The target is a bacterial DUF559 domain-containing protein.

Target sequence: MNNLHLKSYSIGQIARQVSRELRNNPTDAEKLLWKALRNRQFLNLKFFRQHPVFYQYNSKNSFFIADFYCHEIKMVIELDGNIHQNQKDYDHIRTEILEFKNIFVVRFSNKMITKDLDHSLNQLQLLITPRKHDLKNIT

Starting binder sequence: MSKEEENEKIKEMRKDLIKEVAEILAENPDLFEEAQKLIKQLKKAKSLEELYALADAVERFKEEAEQQ

Predicted structure:
């Protein structure tokens, strides 16, 4: 950031800047999964990558950035590394926010994706099929 | 750890630390300058040693934000 941009930034501007950086510099696991998900080629579903989820908690506005999000089935996919083992409080808050928004979270390790993508996609399909039925029945 | 695994861990650590700094900044906009400095350093880091040192810096940044 150069000195000309030292003025305050809105939460939306921060989220967009970080999301763009993450989309431009994906992990290997993110690249592999995105190649399989993009252009509706997986179950005809539209996925977005590095998608901000905005929320308010204790009267503060914030966000987190989901690795992949599909609005049609209200599903987040997270690809986990093993950094920051003492992030339990953030994981709890994130879980509460996603439950409030009726968003289901599927987690894969990065190794699951890089070592056997097809297995991970099969598991994802098994989770998605009942999710589609659940959402259809809500109406 | 293979070289491929080490390189992937570097990318994963950078991603996670950038997300954490951004989330702290979103709740603490007064810390914009410090947060942007950390993000620039994270983008430039090329080794696990650098990222572990930056993880310590992010932890201190988080503690500073919580004291406000």
């Amino acid at each position: 950031m150069n000195n000309l941009h030292l003025k305050s930034y809105s939460i939306g501007q921060i989220a967009r800047q970080v999301s763009r950086e993450l989309r431009n510099n994906p992990t290997d696991a993110e690249k592999l999964l995105w190649k399989a998900l993009r252009n509706r080629q997986f179950l005809n579903l539209k996925f977005f990558r590095q998608h901000p989820v905005f929320y308010q908690y204790n009267s503060k506005n914030s966000f987190f950035i989901a690795d992949f999000y599909c609005h049609e089935i209200k599903m987040v996919i997270e690809l986990d590394g093993n950094i920051h083992q003492n992030q339990k409080d953030y994981d709890h808050i994130r879980t509460e926010i996603l439950e409030f928004k009726n968003i289901f979270v599927v987690r894969f390790s990065n190794k699951m994706i890089t070592k056997d993508l097809d297995h991970s996609l099969n598991q994802l399909q098994l989770l998605i099929t009942p999710r589609k039925h659940d959402l259809k029945n809500i109406t | 750890m293979s070289k491929e695994e080490e390189n992937e861990k570097i990318k994963e650590m950078r991603k996670d630390l950038i997300k954490e700094v951004a989330e702290i900044l979103a709740e603490n906009p007064d810390l914009f300058e410090e947060a942007q400095k950390l993000i620039k350093q994270l983008k430039k880091a090329k080794s696990l040693e650098e990222l572990y040192a930056l993880a310590d810096a992010v932890e201190r940044f988080k503690e500073e934000a919580e004291q406000q």

All structures and binding effects described here are computed predictions, however plausible, and none has been measured.

The first candidate swaps lysine 62 to leucine in the binder's third helix, where the lysine rests against the target's Tyr90. Once leucine is introduced, the binder is predicted to bind more weakly. Leucine makes no lasting contact, perhaps because it lacks the reach of lysine. The starting design remains the current lead.

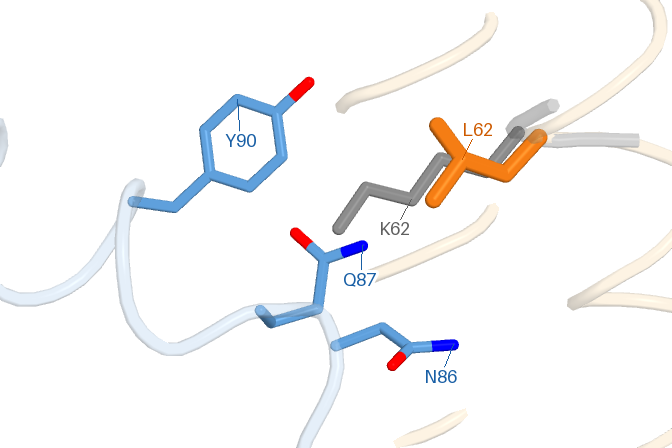
Lysine 62 to leucine near the target's Asn86, Gln87 and Tyr90, with the old side chain gray, the new one orange and target residues blue. The close-ups each come from a single predicted structure, whose polar contacts are dashed; the text follows the consensus of the predictions, so the two can differ.

The next candidate changes phenylalanine 32 to isoleucine in the second helix, at a contact with the target's Tyr9. With isoleucine in place, the modelled binder holds the target better. Isoleucine meets the same tyrosine, so the contacts do not explain the gain. This becomes the current lead.

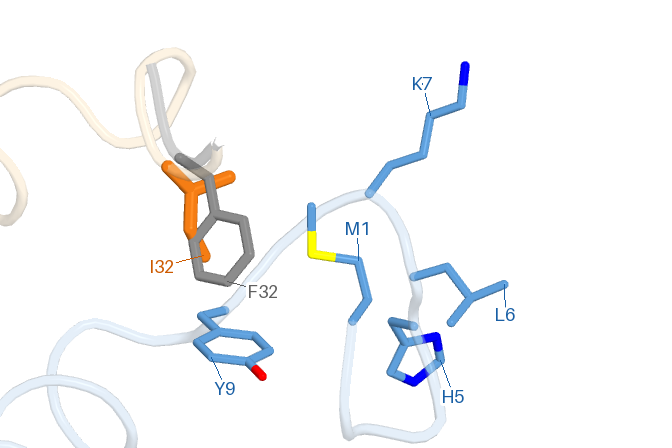
Phenylalanine 32 to isoleucine, with the target's Leu6 and Tyr9.

Two first-helix swaps follow: lysine 11 to tyrosine and glutamate 23 to aspartate. The lysine touches the target's Thr27 and pairs with Asp28, while the glutamate lies against Phe64, hydrogen-bonds to Tyr90 and forms a salt bridge with Arg94. The variant is predicted to reduce affinity sharply. Tyrosine gives up the Asp28 salt bridge, and the shorter aspartate keeps Arg94 but loses Phe64 and the hydrogen bond. Either swap could be responsible, and neither is kept.

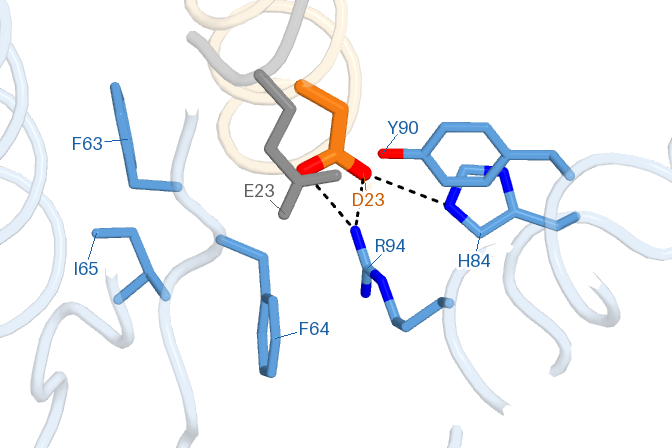
Glutamate 23 to aspartate, with the target's Phe64, Tyr90 and Arg94.

Lysine 9 to glutamate, in the first helix, comes with glutamate 59 to arginine, in the third. Neither original residue touches the target consistently. Once both are introduced, predicted binding is about the same. Glu9 reaches the target's Ile83 and Arg59 finds no partner, which apparently adds little. The current lead stands.

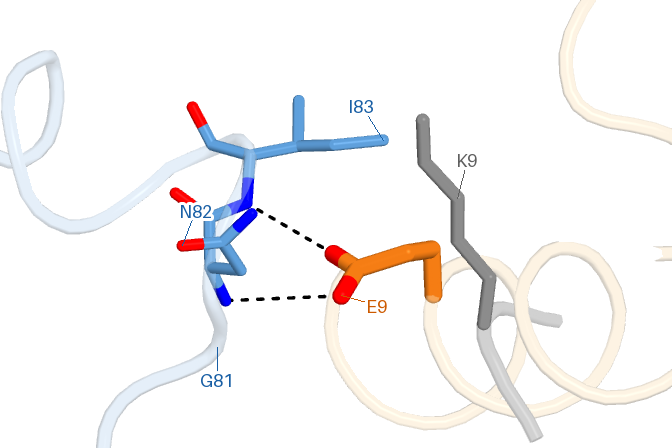
Lysine 9 to glutamate, with the target's Gly81, Asn82 and Ile83.

Another candidate combines glutamate 12 to tryptophan with glutamate 27 to arginine, both in the first helix. Glu12 touches the target's Thr27 and hydrogen-bonds to Asn110, and Glu27 rests on the target's Ser62. With these swaps in place, the binder is expected to bind much as before. Tryptophan settles against the target's Asp80 and Gly81, possibly trading a hydrogen bond for packing, while arginine only grazes the surface. The pair is not adopted.

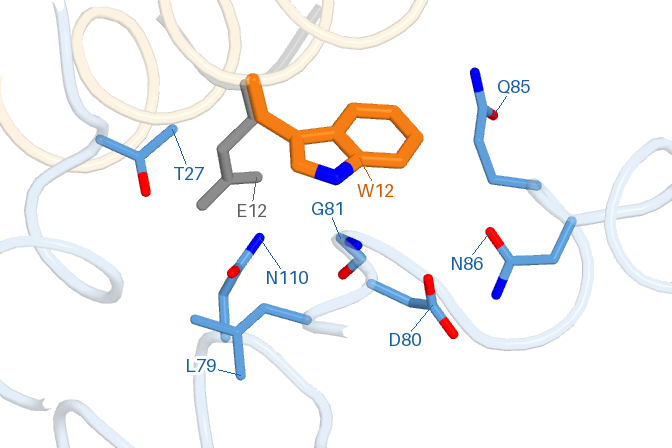
Glutamate 12 to tryptophan, with the target's Asp80, Gly81 and Asn110.

Glutamate 27 to arginine is next paired with lysine 11 to alanine, replacing the residues that meet the target's Ser62 and its Thr27 and Asp28, respectively. This variant is roughly affinity-neutral in the prediction and is set aside. Alanine scarcely reaches Thr27 and cannot pair with Asp28, suggesting that this salt bridge is dispensable.

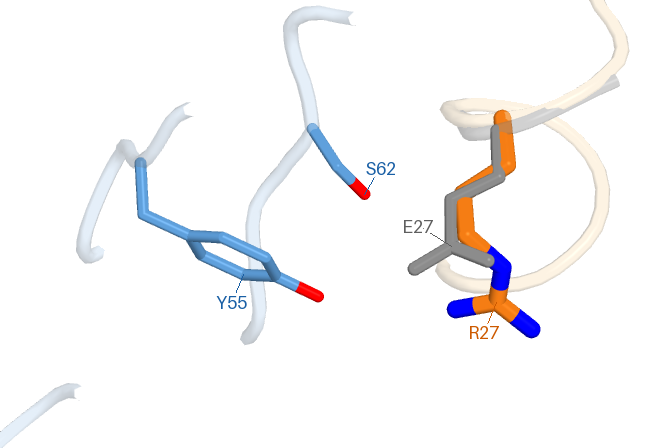
Glutamate 27 to arginine, with the target's Tyr55 and Ser62.

Lysine 19 to valine alters the middle of the first helix. The lysine lies along the target's Leu22 and Ile65, hydrogen-bonds to Gln50 and the Ile65 backbone, and pairs with Asp67. Once valine is introduced, the binder becomes far weaker in the model. Of these contacts, only Leu22 survives. The site probably needs both features of lysine, a long hydrocarbon stem and a charged tip that donates hydrogen bonds. The swap is dropped.

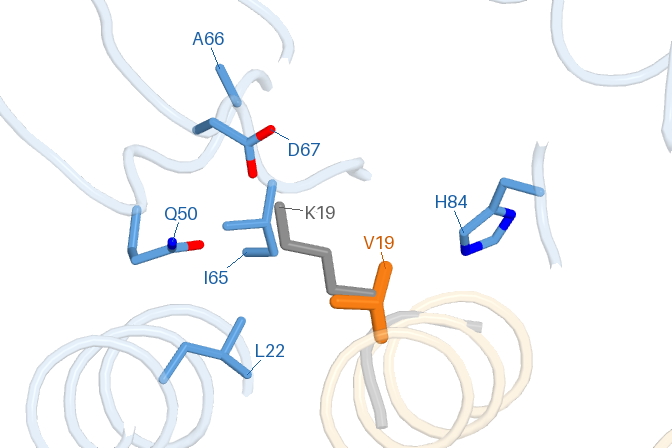
Lysine 19 to valine, with the target's Leu22, Gln50, Ile65 and Asp67.

Glutamate 27 to arginine now appears alone, again at the contact with the target's Ser62. With arginine in place, predicted binding is essentially unchanged, as is the current lead. The side chain merely brushes the target's Tyr55, Lys60, Ser62 and Tyr90, as might be expected at a rim position that tolerates charge reversal.

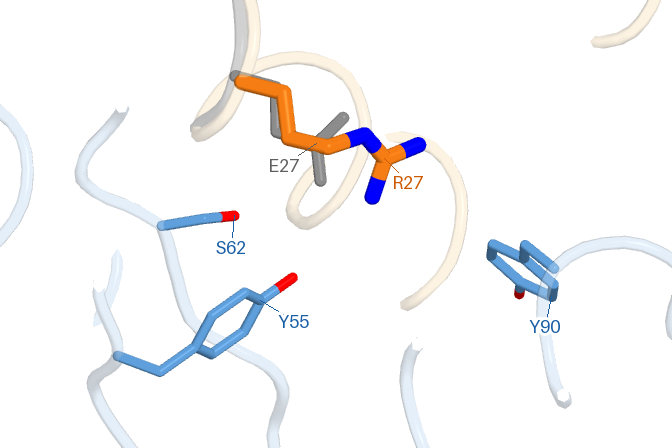
Glutamate 27 to arginine, with the target's Tyr55, Ser62 and Tyr90.

The following candidate carries glutamate 23 to glycine and lysine 43 to glutamate. Glu23 engages the target's Phe64, Tyr90 and Arg94, and Lys43, in the second helix, forms a salt bridge with the target's Glu21. The computed effect is a large loss of affinity. Glycine loses all steady contact, Glu43 faces a like charge, and the binder shifts on the target. Glycine may also loosen the helix, but the blame cannot be divided. Both swaps are discarded.

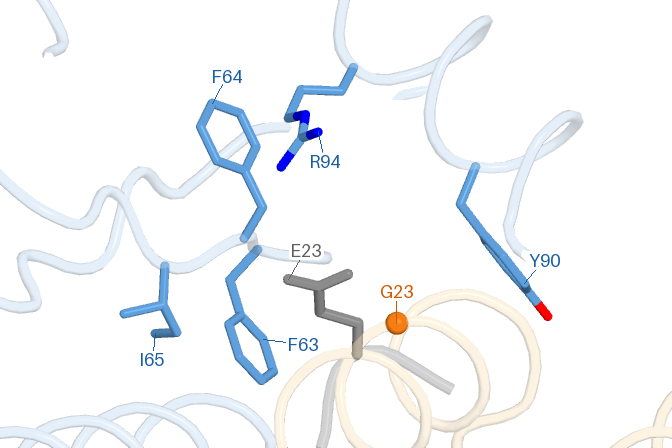
Glutamate 23 to glycine, with the target's Phe64, Tyr90 and Arg94.

Leucine 17 to methionine accompanies glutamate 27 to aspartate. The first-helix leucine has no steady partner in the current lead, and the glutamate touches the target's Ser62. Once these swaps are introduced, the binder is predicted to be weaker, and neither is retained. Methionine also stays clear of the target, and aspartate gains a hydrogen bond to Ser62, so the contacts leave the decline unexplained.

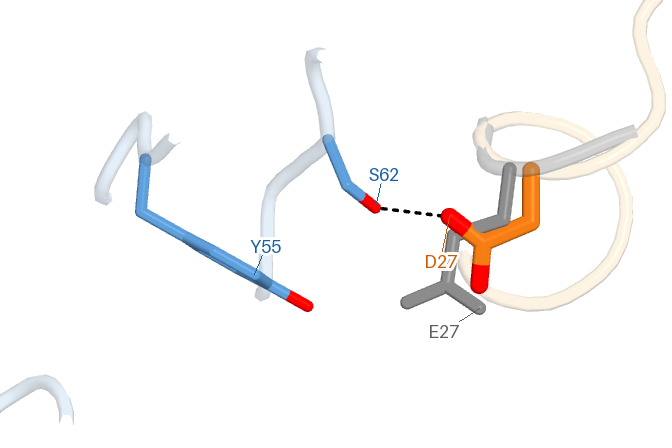
Glutamate 27 to aspartate, with the target's Tyr55 and Ser62.

Lysine 15 to methionine sits one helical turn from Lys19. The lysine touches the target's Leu22, forms salt bridges with Glu30 and Asp67, and hydrogen-bonds to the Leu79 backbone. With methionine in place, the binder is expected to bind far worse. Methionine lies against Thr27 and Glu30 but makes none of the polar bonds. Because the two side chains are similar in size, the missing charged amine is the likely cause. The current lead keeps its lysine.

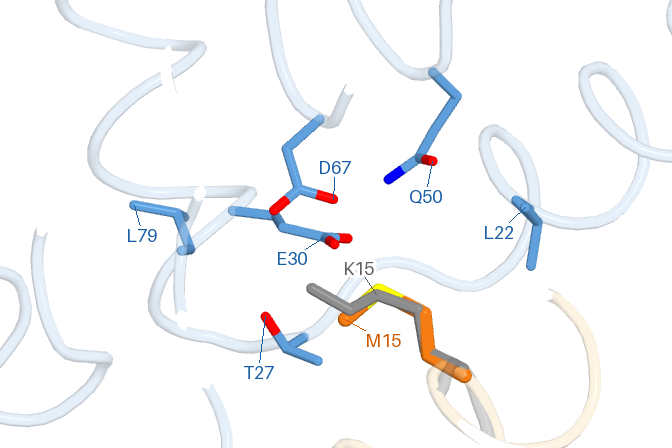
Lysine 15 to methionine, with the target's Leu22, Glu30, Asp67 and Leu79.

Aspartate 16 to serine and glutamate 20 to arginine come together on the same helix. The aspartate skims the target's Ile83, and the glutamate has no stable contact. The variant is predicted to be about affinity-neutral and is not carried forward. Serine rests on Ile83 and arginine grazes the target's Asn86, Gln87 and Tyr90, so both positions seem peripheral.

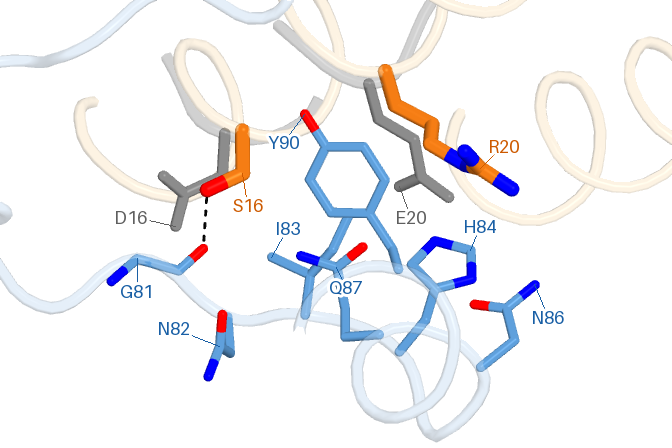
Aspartate 16 to serine and glutamate 20 to arginine, with the target's Ile83, Asn86, Gln87 and Tyr90.

Glutamate 23 to arginine replaces, on its own, the residue that meets the target's Phe64, Tyr90 and Arg94. Once arginine is introduced, the modelled binder becomes weaker, and the swap is dropped. Only packing against Tyr90 remains, and a positive side chain cannot pair with Arg94. Since the aspartate and glycine variants also lose Phe64, glutamate probably suits this site in length as well as charge.

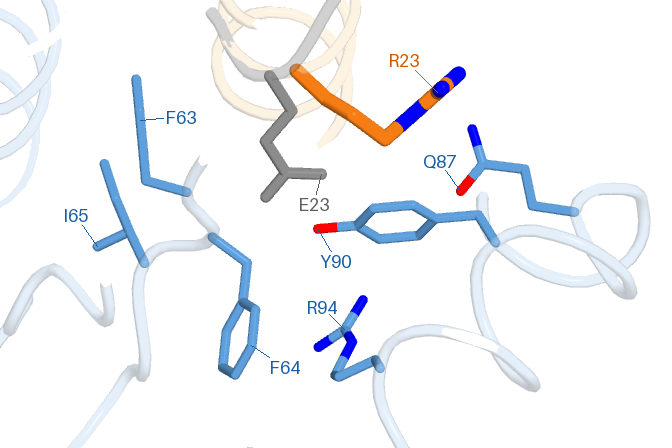
Glutamate 23 to arginine, with the target's Phe64, Tyr90 and Arg94.

Glutamate 12 to tryptophan returns, now with isoleucine 39 to phenylalanine in the second helix. The glutamate contacts the target's Thr27 and Asn110, and the isoleucine only just reaches Val18. With both aromatic residues in place, the binder is predicted to bind better. Tryptophan covers the target's Gly81 and Asn110, while phenylalanine remains at the fringe of Val18. Added packing may help, although neither swap is isolated and tryptophan brought no gain alongside Arg27. Both enter the current lead.

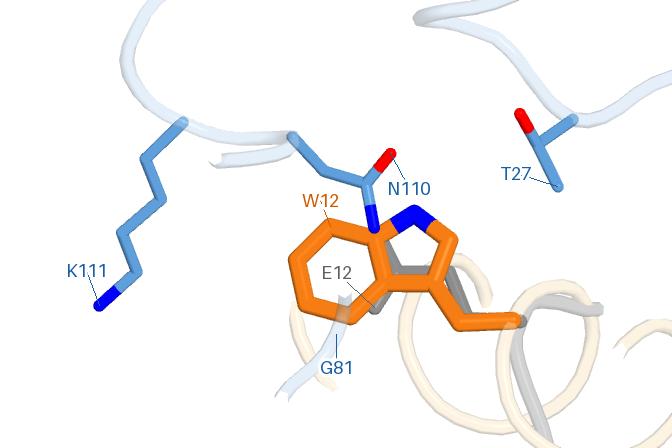
Glutamate 12 to tryptophan, with the target's Thr27, Gly81 and Asn110.

Glutamate 8 to leucine is then combined with lysine 43 to tyrosine. Glu8, early in the first helix, hydrogen-bonds to the backbone of the target's Asp28 despite their like charges, and Lys43 pairs with the target's Glu21. The variant is affinity-reducing in the model. Leucine only rests against Asp28, and tyrosine turns to the target's Asn2. Losing either polar bond could account for the result, and the current lead is unchanged.

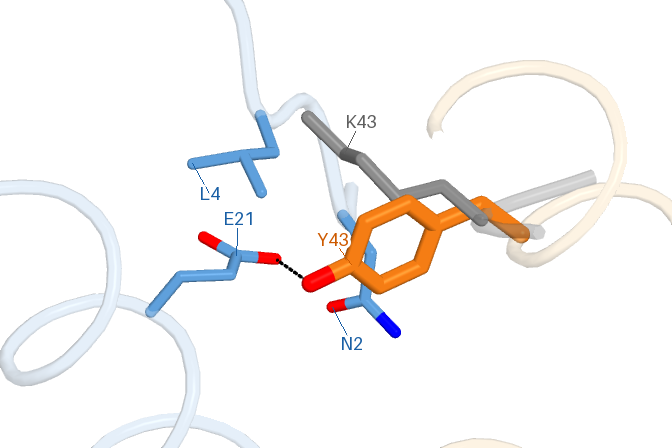
Lysine 43 to tyrosine, with the target's Asn2 and Glu21.

Alanine 22 to tyrosine comes with asparagine 28 to glutamate. The first-helix alanine nestles against the target's Val18 and Phe63, while the asparagine, in the following loop, brushes Lys60. Once these swaps are introduced, predicted binding is far weaker, and both are rejected. The binder can no longer be placed reliably, so new contacts cannot be read. A tyrosine ring may be too large for the space alanine fills, though the loop swap could contribute.

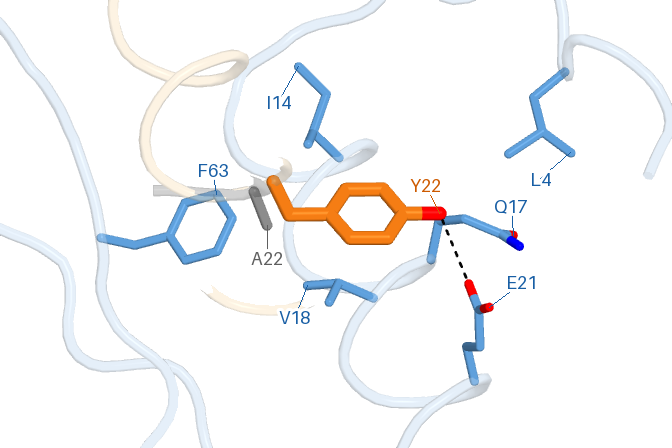
Alanine 22 to tyrosine, with the target's Val18 and Phe63.

Lysine 9 to glutamate and glutamate 59 to arginine reappear, this time alongside Trp12 and Phe39. Again, neither original residue has a steady target contact. With the pair in place, the binder is expected to bind better, and it becomes the current lead. Glu9 now lies against the target's Gly81 and Ile83 and hydrogen-bonds to the backbone of Asn82 and Ile83. Trp12 gains a hydrogen bond to the target's Leu79 backbone, Glu23 loses contact with Tyr90, and Arg59 still has no partner. The earlier neutral result suggests that the benefit depends on the surrounding residues, perhaps the nearby tryptophan.

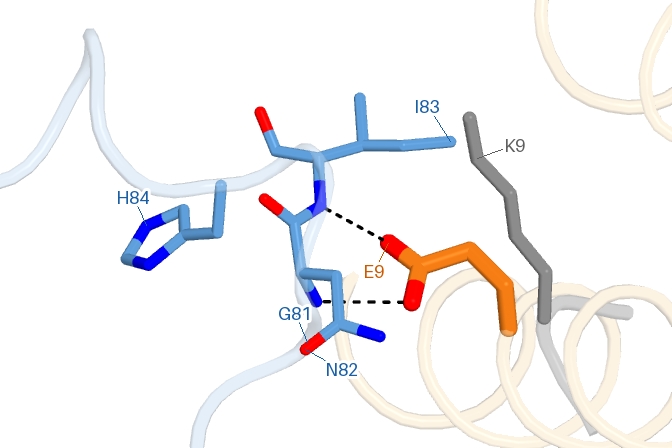
Lysine 9 to glutamate, with the target's Gly81, Asn82, Ile83 and His84.

This candidate is the best overall, carrying Glu9, Trp12, Ile32, Phe39 and Arg59. Its interface is modelled with confidence, and its predicted binding is far better than that of the starting design.

Final binder sequence: MSKEEENEEIKWMRKDLIKEVAEILAENPDLIEEAQKLFKQLKKAKSLEELYALADAVRRFKEEAEQQ

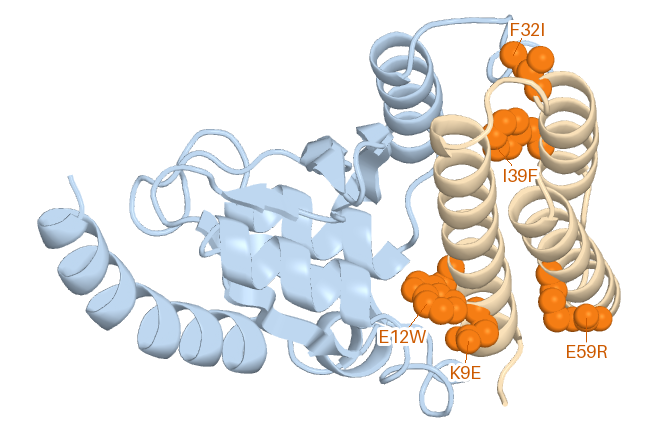
The final complex, with the target pale blue, the binder pale orange and side chains that differ from the start as orange spheres.

Against this target, the predictions favor an interface carried by the binder's first helix. The clearest requirements are lysines at 15 and 19, whose stems lie on the target's Leu22 and whose tips reach the acidic patch of Glu30 and Asp67. Position 23 favors glutamate, spanning the target's Phe64 and Arg94. Glutamate at 9 and tryptophan at 12 together cover the target's stretch from Leu79 to His84, though their gains appear only with companion swaps. Isoleucine is preferred to phenylalanine at 32, for reasons the contacts do not reveal.

Paired swaps suggest, less firmly, keeping a small residue at 22, glutamate at 8 and lysine at 43. Positions 16, 20 and 27 appear to have some freedom, and 11 accepts alanine. The predictions argue against hydrophobic replacements for the central lysines, leucine at 62, a shorter or positive residue at 23, and bulk against the target's Val18 and Phe63.